The target was the Rieske iron-sulfur subunit of the cytochrome bc1 complex from Actinomycetota.

Target sequence: MAQVSRREVLAGVCGIAALSVAGAPQASASAVKKLADGRLSVNIKALPALKEVGGSVRVGSLKGQPVGLSRTGPSTFIAFSLMCPHQGVTVVKSETGWECKAHGSQFESDGELTFGPATTRLPQVRAKVSGSKVIIG

Starting minibinder sequence: GEVQLSPTVRLRRTPEGARLVFPGVETPEQLRVMRVYADIFHEDAVRRGDEAAARRYARDGAYIERWYLRVVAEEARAAQ

Predicted complex (target, then binder):
């Protein structure tokens, strides 16, 4: 009796801990396509993380670099490399944006620098809105 | 735009309001300076009744404190 409850409690605690934003949420494979020329095509409506202004999510890789996408207005978006400009460590999603775990650099959801040893924002990547899609690259 | 408040502290205007920005921080002394700015701006936001700004600056202060404690602990270990 108590042993079954302990396993259920551990699963619940693990689930609660998994809800913390220790790592970046990853866009589902059905929401993001790699085009023949290597660009990413992101279906905005398939990504709950982009529903509200200020939302952001990791959407894949472009030329070997991880890429994030953020909604900055009702119909505006910004894409950026998730490689920290300090020493190239991949940043992870935090409650307020993105964080580099190596040296503590912090960035807003749209990649703007907040604080840390980094001296610049997360580098922008070309993004173009086309209907319900964002083409990145 | 950004306005430089000191060699290591900038103020950025955003659609949601002004934000403190602390680029190139590497030392405990810089973190102490960052904390002072976060506290001053937090107290001012509270005084003005700007609840959203007050929450942002309080959050900045909390992050800076955790970062400071980590850096100081790492320096203490390296000195042994």
């Amino acid at each position: 009796m108590a042993q079954v409850s302990r396993r259920e409690v551990l699963a619940g605690v693990c689930g609660i801990a998994a809800l913390s934003v220790a790592g970046a949420p990853q866009a589902s494979a059905s929401a993001v396509k790699k085009l023949a020329d290597g660009r990413l095509s992101v279906n905005i409506k398939a990504l709950p993380a982009l529903k509200e202004v200020g939302g952001s999510v990791r959407v894949g890789s472009l030329k070997g670099q991880p890429v994030g996408l953020s909604r900055t207005g009702p119909s505006t978006f910004i894409a950026f490399s998730l490689m920290c400009p300090h020493q190239g460590v991949t940043v992870v999603k935090s409650e307020t944006g993105w964080e580099c775990k190596a040296h503590g650099s912090q960035f807003e959801s749209d990649g703007e620098l907040t604080f840390g040893p980094a001296t610049t924002r997360l580098p922008q990547v070309r993004a173009k809105v086309s209907g319900s899609k964002v083409i990145i690259g | 735009g950004e306005v430089q408040l000191s060699p290591t502290v900038r103020l950025r205007r955003t659609p949601e309001g002004a934000r403190l920005v602390f680029p190139g921080v590497e030392t405990p002394e810089q973190l102490r300076v960052m904390r002072v700015y976060a506290d001053i701006f937090h107290e001012d936001a509270v005084r003005r009744g700007d609840e959203a700004a007050a929450r942002r600056y309080a959050r900045d202060g909390a992050y800076i404190e955790r970062w400071y404690l980590r850096v100081v602990a790492e320096e203490a270990r390296a000195a042994q």

All structures and changes in binding described here were computed, not measured.

## Step 1: A18P

By the model's reckoning, A18P made a far weaker binder than the starting design, which remained the incumbent. A18, in the binder's third strand, had no stable contact with the target, yet the variant could not be docked with confidence. Proline lacks a backbone NH and may have distorted the strand.

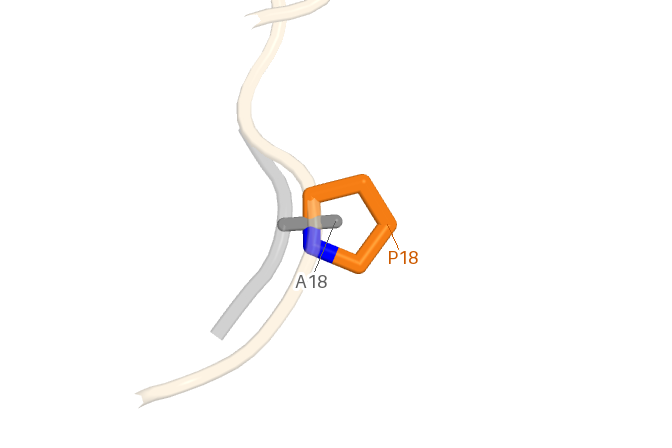
A18P laid onto the earlier pose, with the old side chain gray and the new one orange; target residues, blue in close-ups, are too distant to appear. Here and below, any dashes link polar atoms that lie close in one sampled model; some don't hold up in repeat predictions, and the text doesn't count them.

## Step 2: L20M and F22W

The predicted verdict on L20M with F22W was greatly reduced binding, and both were dropped. In the third strand, L20 had only grazed target T114, while F22 had made backbone hydrogen bonds with target T114 and G116 and rested against F115. The variant had no reliable pose. Tryptophan may have been too bulky, but the swaps were not separated.

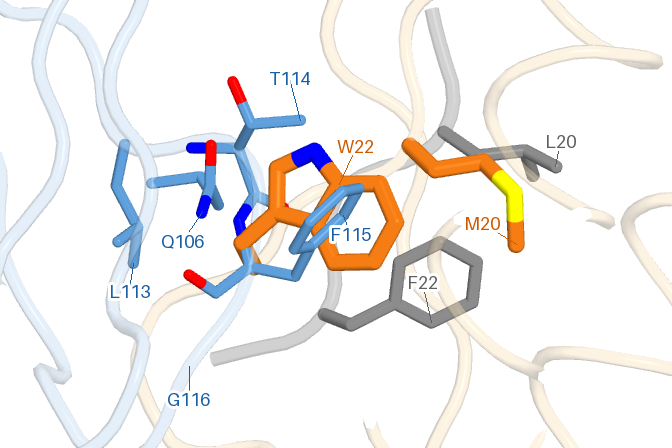
F22W and L20M laid onto the earlier pose, with target Q106 and L113 to G116.

## Step 3: E26G and Y63H

With E26G and Y63H, the binder was predicted to bind more strongly and became the incumbent. Loop residue E26 had brushed target H86 and P117, and glycine made no lasting contact. In the second helix, H63 kept the tyrosine's packing on target F115 and added a hydrogen bond to Q106, plausibly because its smaller ring offered a well-placed nitrogen. Binder V25 gained packing on P117, though it and G24 lost backbone bonds to G116. Neither swap could be credited alone.

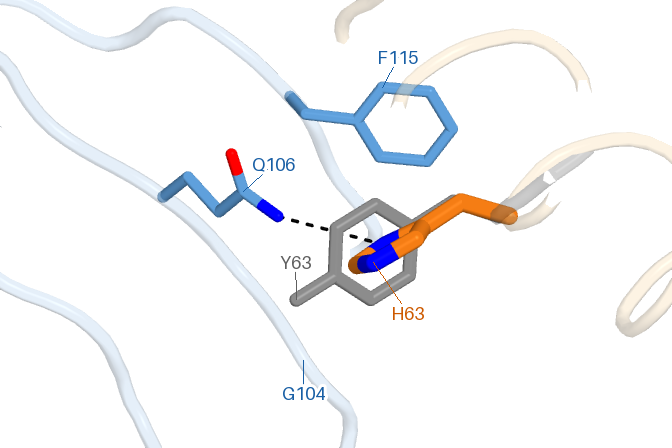
Y63H beside target G104, Q106 and F115, with the old binder laid onto the new pose.

## Step 4: R12Q and L20M

The model rated R12Q with L20M far weaker than the incumbent, so neither was kept. R12, in the second strand, had formed a salt bridge with target E112 and a hydrogen bond to the L113 backbone, whereas L20 only skimmed T114. No dependable pose emerged. Losing the positive charge was a plausible cause, although L20M had now appeared in both paired variants that lost the pose.

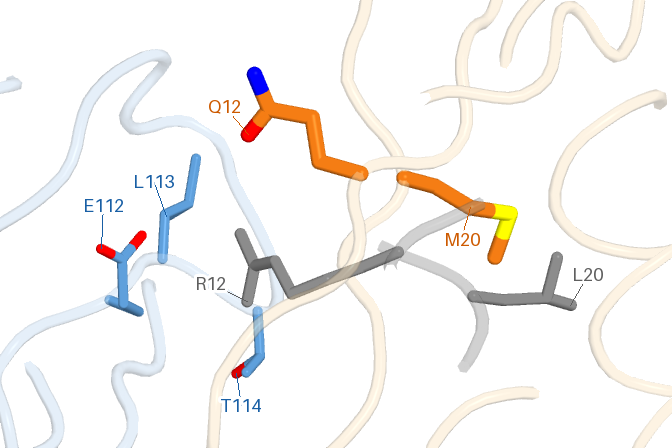
R12Q and L20M laid onto the earlier pose, with target E112, L113 and T114.

## Step 5: T8Y

The computed verdict on T8Y was improved binding, and it entered the incumbent. Neither threonine nor tyrosine at this binder loop position made steady contact with the target. The pose shifted, but the contacts did not explain the gain.

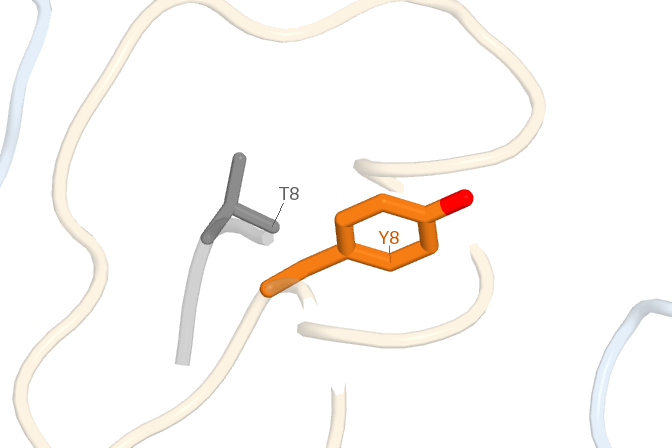
T8Y, with the old binder laid onto the new pose and no target residue near enough to draw.

## Step 6: A18P and G26E

Carrying A18P and G26E, the binder was expected to bind far more weakly, and the incumbent stood. P18 stayed clear of the target, and the restored E26 just reached target P117. In a shifted pose, binder W67 gained packing on P117 and V21 lost it on L113. Since A18P had done badly alone, a disturbed strand was the likelier explanation.

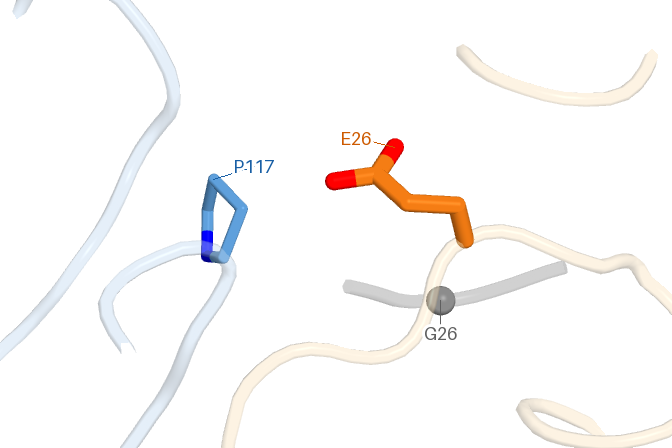
G26E near target P117, with the old binder laid onto the new pose.

## Step 7: G26E and M34A

By the model's estimate, G26E with M34A made a stronger binder, and both were carried forward. E26 now lay against target P117, while position 34, in the first helix, had no stable target contact before or after. The pose moved: binder V25 regained its backbone bond to G116, and V25 and L31 settled on F115. Binder V21 left L113, D60 left F115, and E2 no longer sat near the like charge of target E112. Relief of that repulsion may have helped, but the contribution of each swap was unresolved.

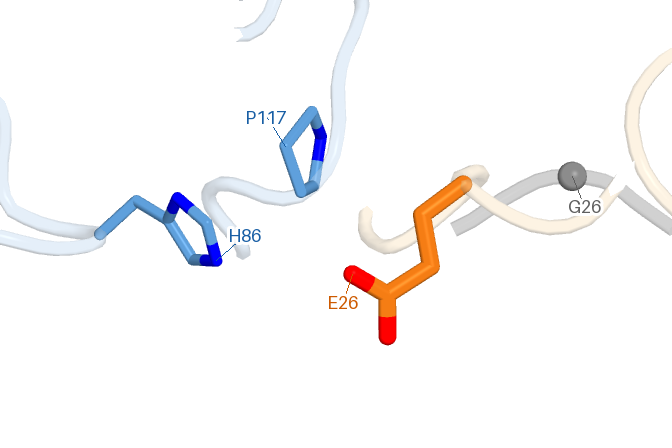
G26E with target H86 and P117.

## Step 8: V25M and H63R

The predicted result of V25M with H63R was reduced binding, and both were discarded. In the loop, M25 kept the valine's contacts with target F115 and G116. R63 still packed on Q106 and F115 but lost the histidine's hydrogen bonds to Q106 and the G104 backbone, and binder W67 traded A102 for F115. The long arginine may have placed its donors poorly, though methionine could also have contributed.

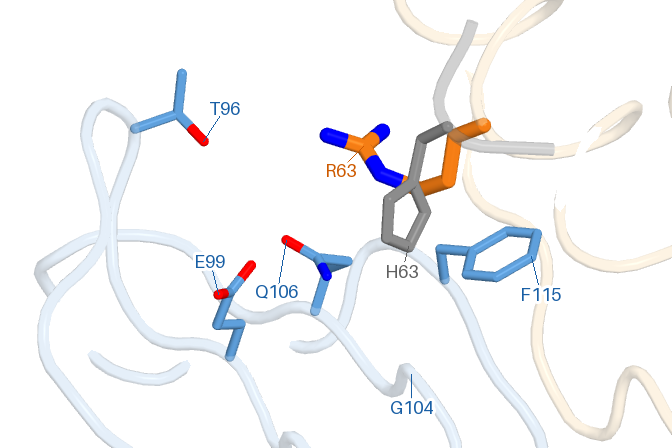
H63R with target T96, E99, G104, Q106 and F115.

## Step 9: R12D

With R12D, the binder was computed to bind far more weakly than the incumbent, which was retained. R12 had donated a hydrogen bond to the backbone of target L113, and D12 made no lasting contact. Aspartate is short and cannot donate that bond, and its charge was probably unwelcome near target E112.

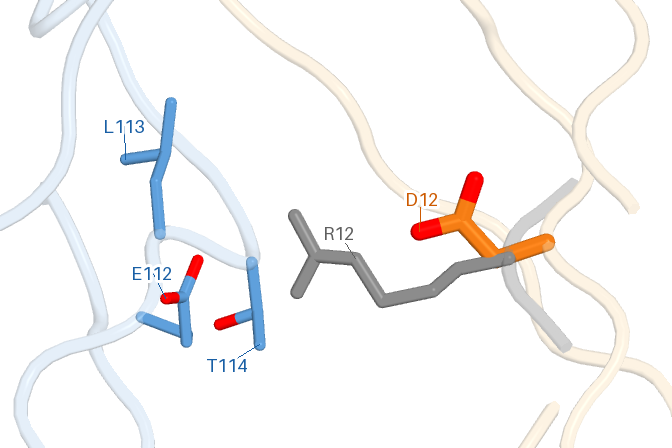
R12D with target E112, L113 and T114.

## Step 10: F22L and R70Y

The model judged F22L with R70Y a far weaker binder, and the pair was set aside. L22 kept the packing on target F115 and the backbone bond to T114, but lost the one to G116. In the second helix, R70 had grazed target K101 and A102, whereas Y70 hydrogen-bonded to H86 and packed on H86, H103 and P117.

The pose shifted and brought other new contacts, but binder R12 lost its bond to L113, R19 its salt bridge with E108, and G24 its backbone bond to A118. The gains apparently could not make up for loosening the binder's sheet from the target.

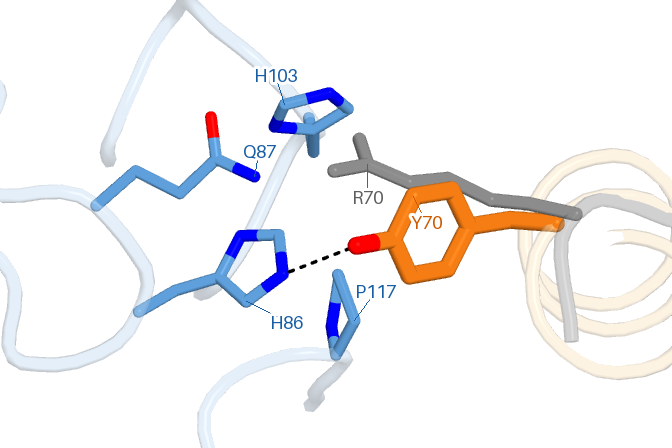
R70Y with target H86, Q87, H103 and P117, with the old binder laid onto the new pose.

## Step 11: P23V

The modelled verdict on P23V was improved binding, making it the new incumbent. At the end of the third strand, proline had only skimmed target L113, G116, A118 and T119. Valine packed against L113 and T119, while binder W67 gained K101 and V25 lost F115. A branched, nonpolar residue that favors strands probably filled this spot better.

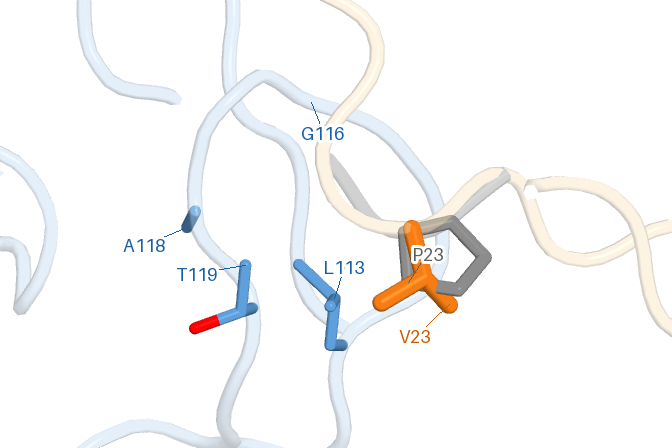
P23V with target L113, G116, A118 and T119.

## Step 12: L20I and V25T

With L20I and V25T, the binder was predicted to bind more weakly, so the incumbent held. I20 lost the leucine's faint touch on target T114. T25 kept the backbone bond to G116 and added a side-chain hydrogen bond to the same residue's backbone, while binder W67 came off K101. The new bond may not have repaid the cost of taking a hydroxyl out of water, but neither swap was isolated.

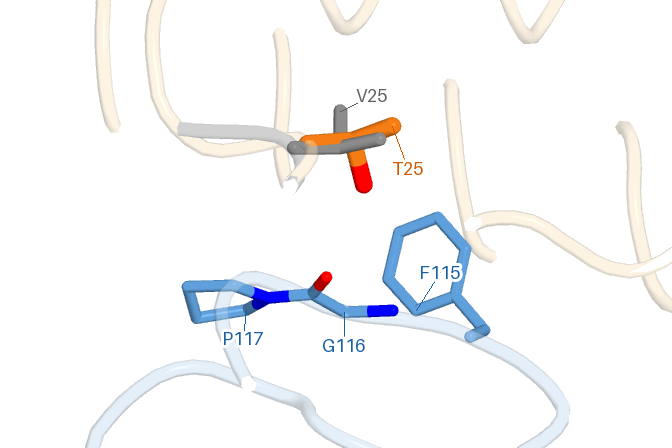
V25T with target F115, G116 and P117, with the old binder laid onto the new pose.

## Step 13: G24M and H63S

By the model's reckoning, G24M with H63S made a far weaker binder, and neither survived. In the loop, M24 packed on target T119 and kept the backbone bond to G116, but lost the one to A118. S63 still bonded to Q106 but gave up the G104 hydrogen bond and the packing on G104, Q106 and F115. Binder V21 and V25 gained packing, while W67 left K101 and A102. Losing either glycine's flexibility or histidine's ring could have been responsible.

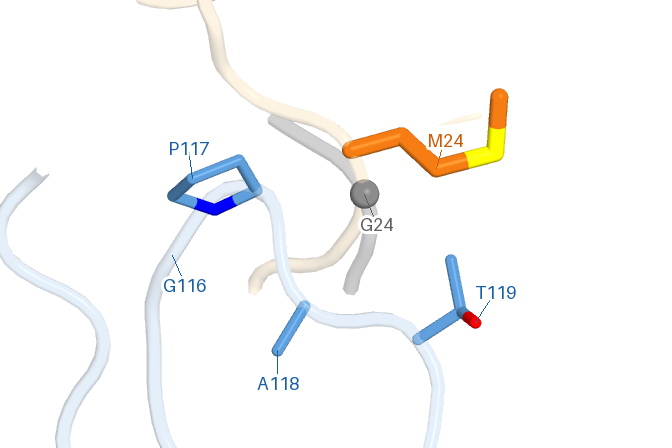
G24M with target G116, P117, A118 and T119.

## Step 14: R12K and R70Y

The predicted verdict on R12K with R70Y was reduced binding, and the incumbent stayed. K12 merely brushed target E108 and E112, without the arginine's salt bridge to E112 or its bond to the L113 backbone. Position 70 exchanged a faint contact with K101 for one with A102, and binder W67 lost K101. This suggested that position 12 needed arginine's reach and forked tip as well as its charge, although R70Y clouded the comparison.

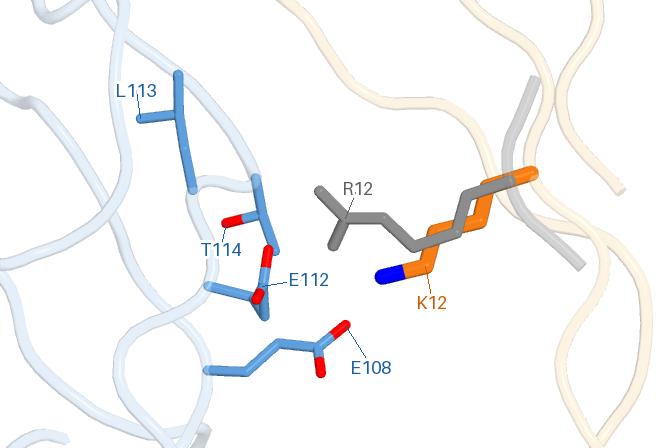
R12K with target E108, E112, L113 and T114.

## Step 15: V25F

With V25F, the binder was expected to bind far more weakly, and the swap was rejected. F25 packed on target F115, G116 and P117 but lost the valine's backbone bond to G116. Binder E26 came off P117 and L31 off F115, although R70 gained a bond to the A102 backbone. The large ring seemed to crowd its neighbors away from the target.

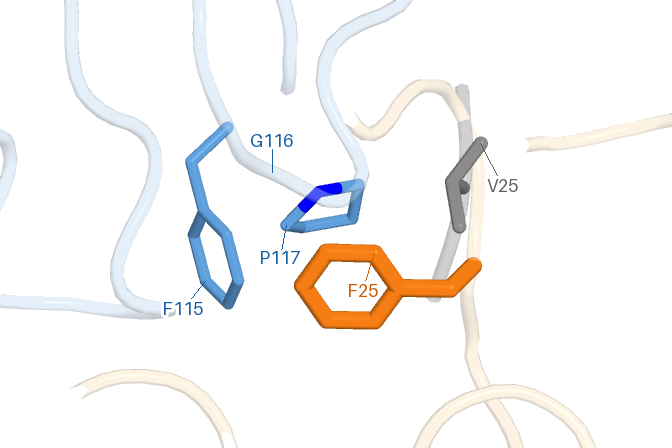
V25F with target F115, G116 and P117.

## Step 16: V25S

The model ranked V25S as a weaker binder than the incumbent, which kept its place. Serine retained the backbone bond to target G116, so the contacts did not account for the loss. Valine's branched, nonpolar side chain may have helped hold the loop in shape.

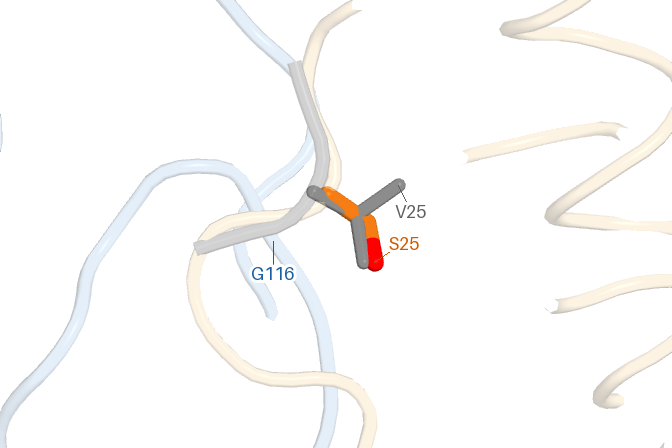
V25S with target G116.

## Step 17: H63S and R70Q

The computed verdict on H63S with R70Q was greatly reduced binding, and both were dropped. S63 again kept only the bond to target Q106, losing the G104 bond and all of the histidine's packing. Position 70 swapped a light touch on K101 for one on A102, and binder W67 traded K101 for F115. Both variants containing H63S fell steeply, which pointed to the missing ring without proving it.

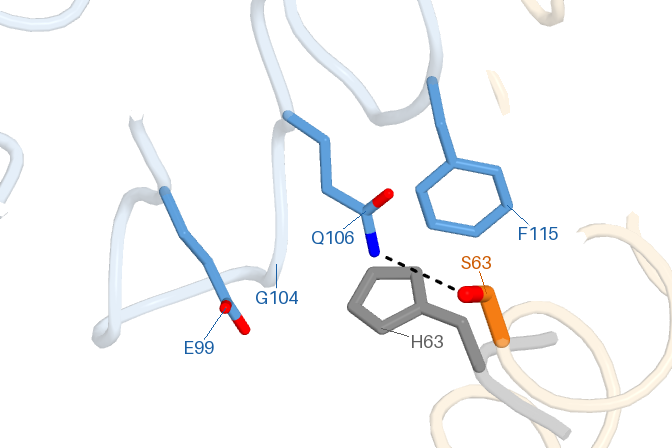
H63S with target E99, G104, Q106 and F115.

## Step 18: V21A

With V21A, the binder was predicted to bind more weakly, and the incumbent was unchanged. V21, in the third strand, had packed on target T114, whereas alanine only grazed L113 and T114. A lone methyl group was probably too short to cover that surface.

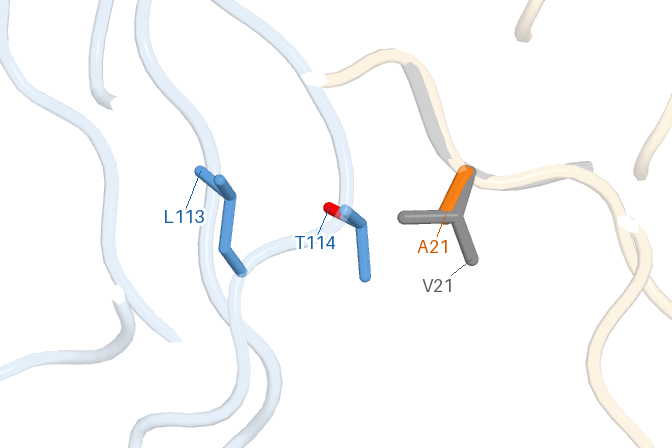
V21A with target L113 and T114.

## The final design

The best design came from step 11 and differed from the start by T8Y, P23V, M34A and Y63H, position 26 having returned to glutamate. It was predicted to bind far better than the starting design, with a confidently modelled interface.

Final sequence: GEVQLSPYVRLRRTPEGARLVFVGVETPEQLRVARVYADIFHEDAVRRGDEAAARRYARDGAHIERWYLRVVAEEARAAQ

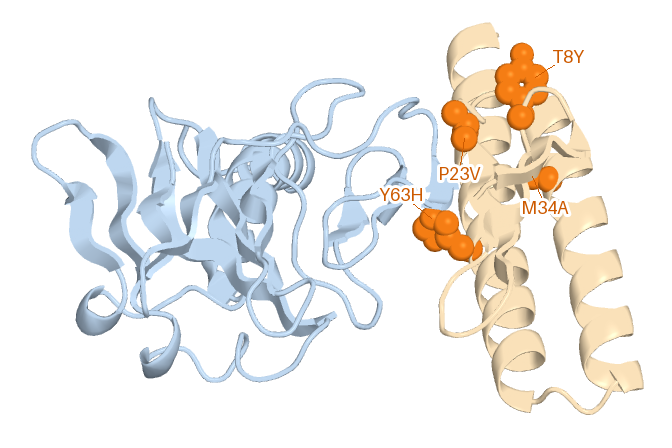
The final complex, with the target pale blue, the binder pale orange and side chains that differ from the start as orange spheres.

## What the target wanted

The predictions favored a binder strand and loop paired along the target's backbone, with F22 bonding to T114 and G116, G24 to G116 and A118, and V25 to G116. Valine suited binder positions 21 and 23, where it covered target T114, L113 and T119, and it outperformed both serine and phenylalanine at 25. Binder F22, L31, H63 and I64 clustered on target F115, and E26 lay against P117.

Arginines at binder positions 12 and 19 met the acidic target residues E112 and E108. From the second helix, H63 combined ring packing with hydrogen bonds to G104 and Q106, W67 covered K101 to G104, and R59 rested on T96. The case for F22, G24 and H63 came only from paired swaps, and Y8 helped for no visible reason.

The predictions argued against proline at binder position 18, an acid at 12, alanine at 21, and a bulky ring or small polar residue at 25. Variants that gained side-chain contacts while giving up backbone bonds to the target mostly fared much worse.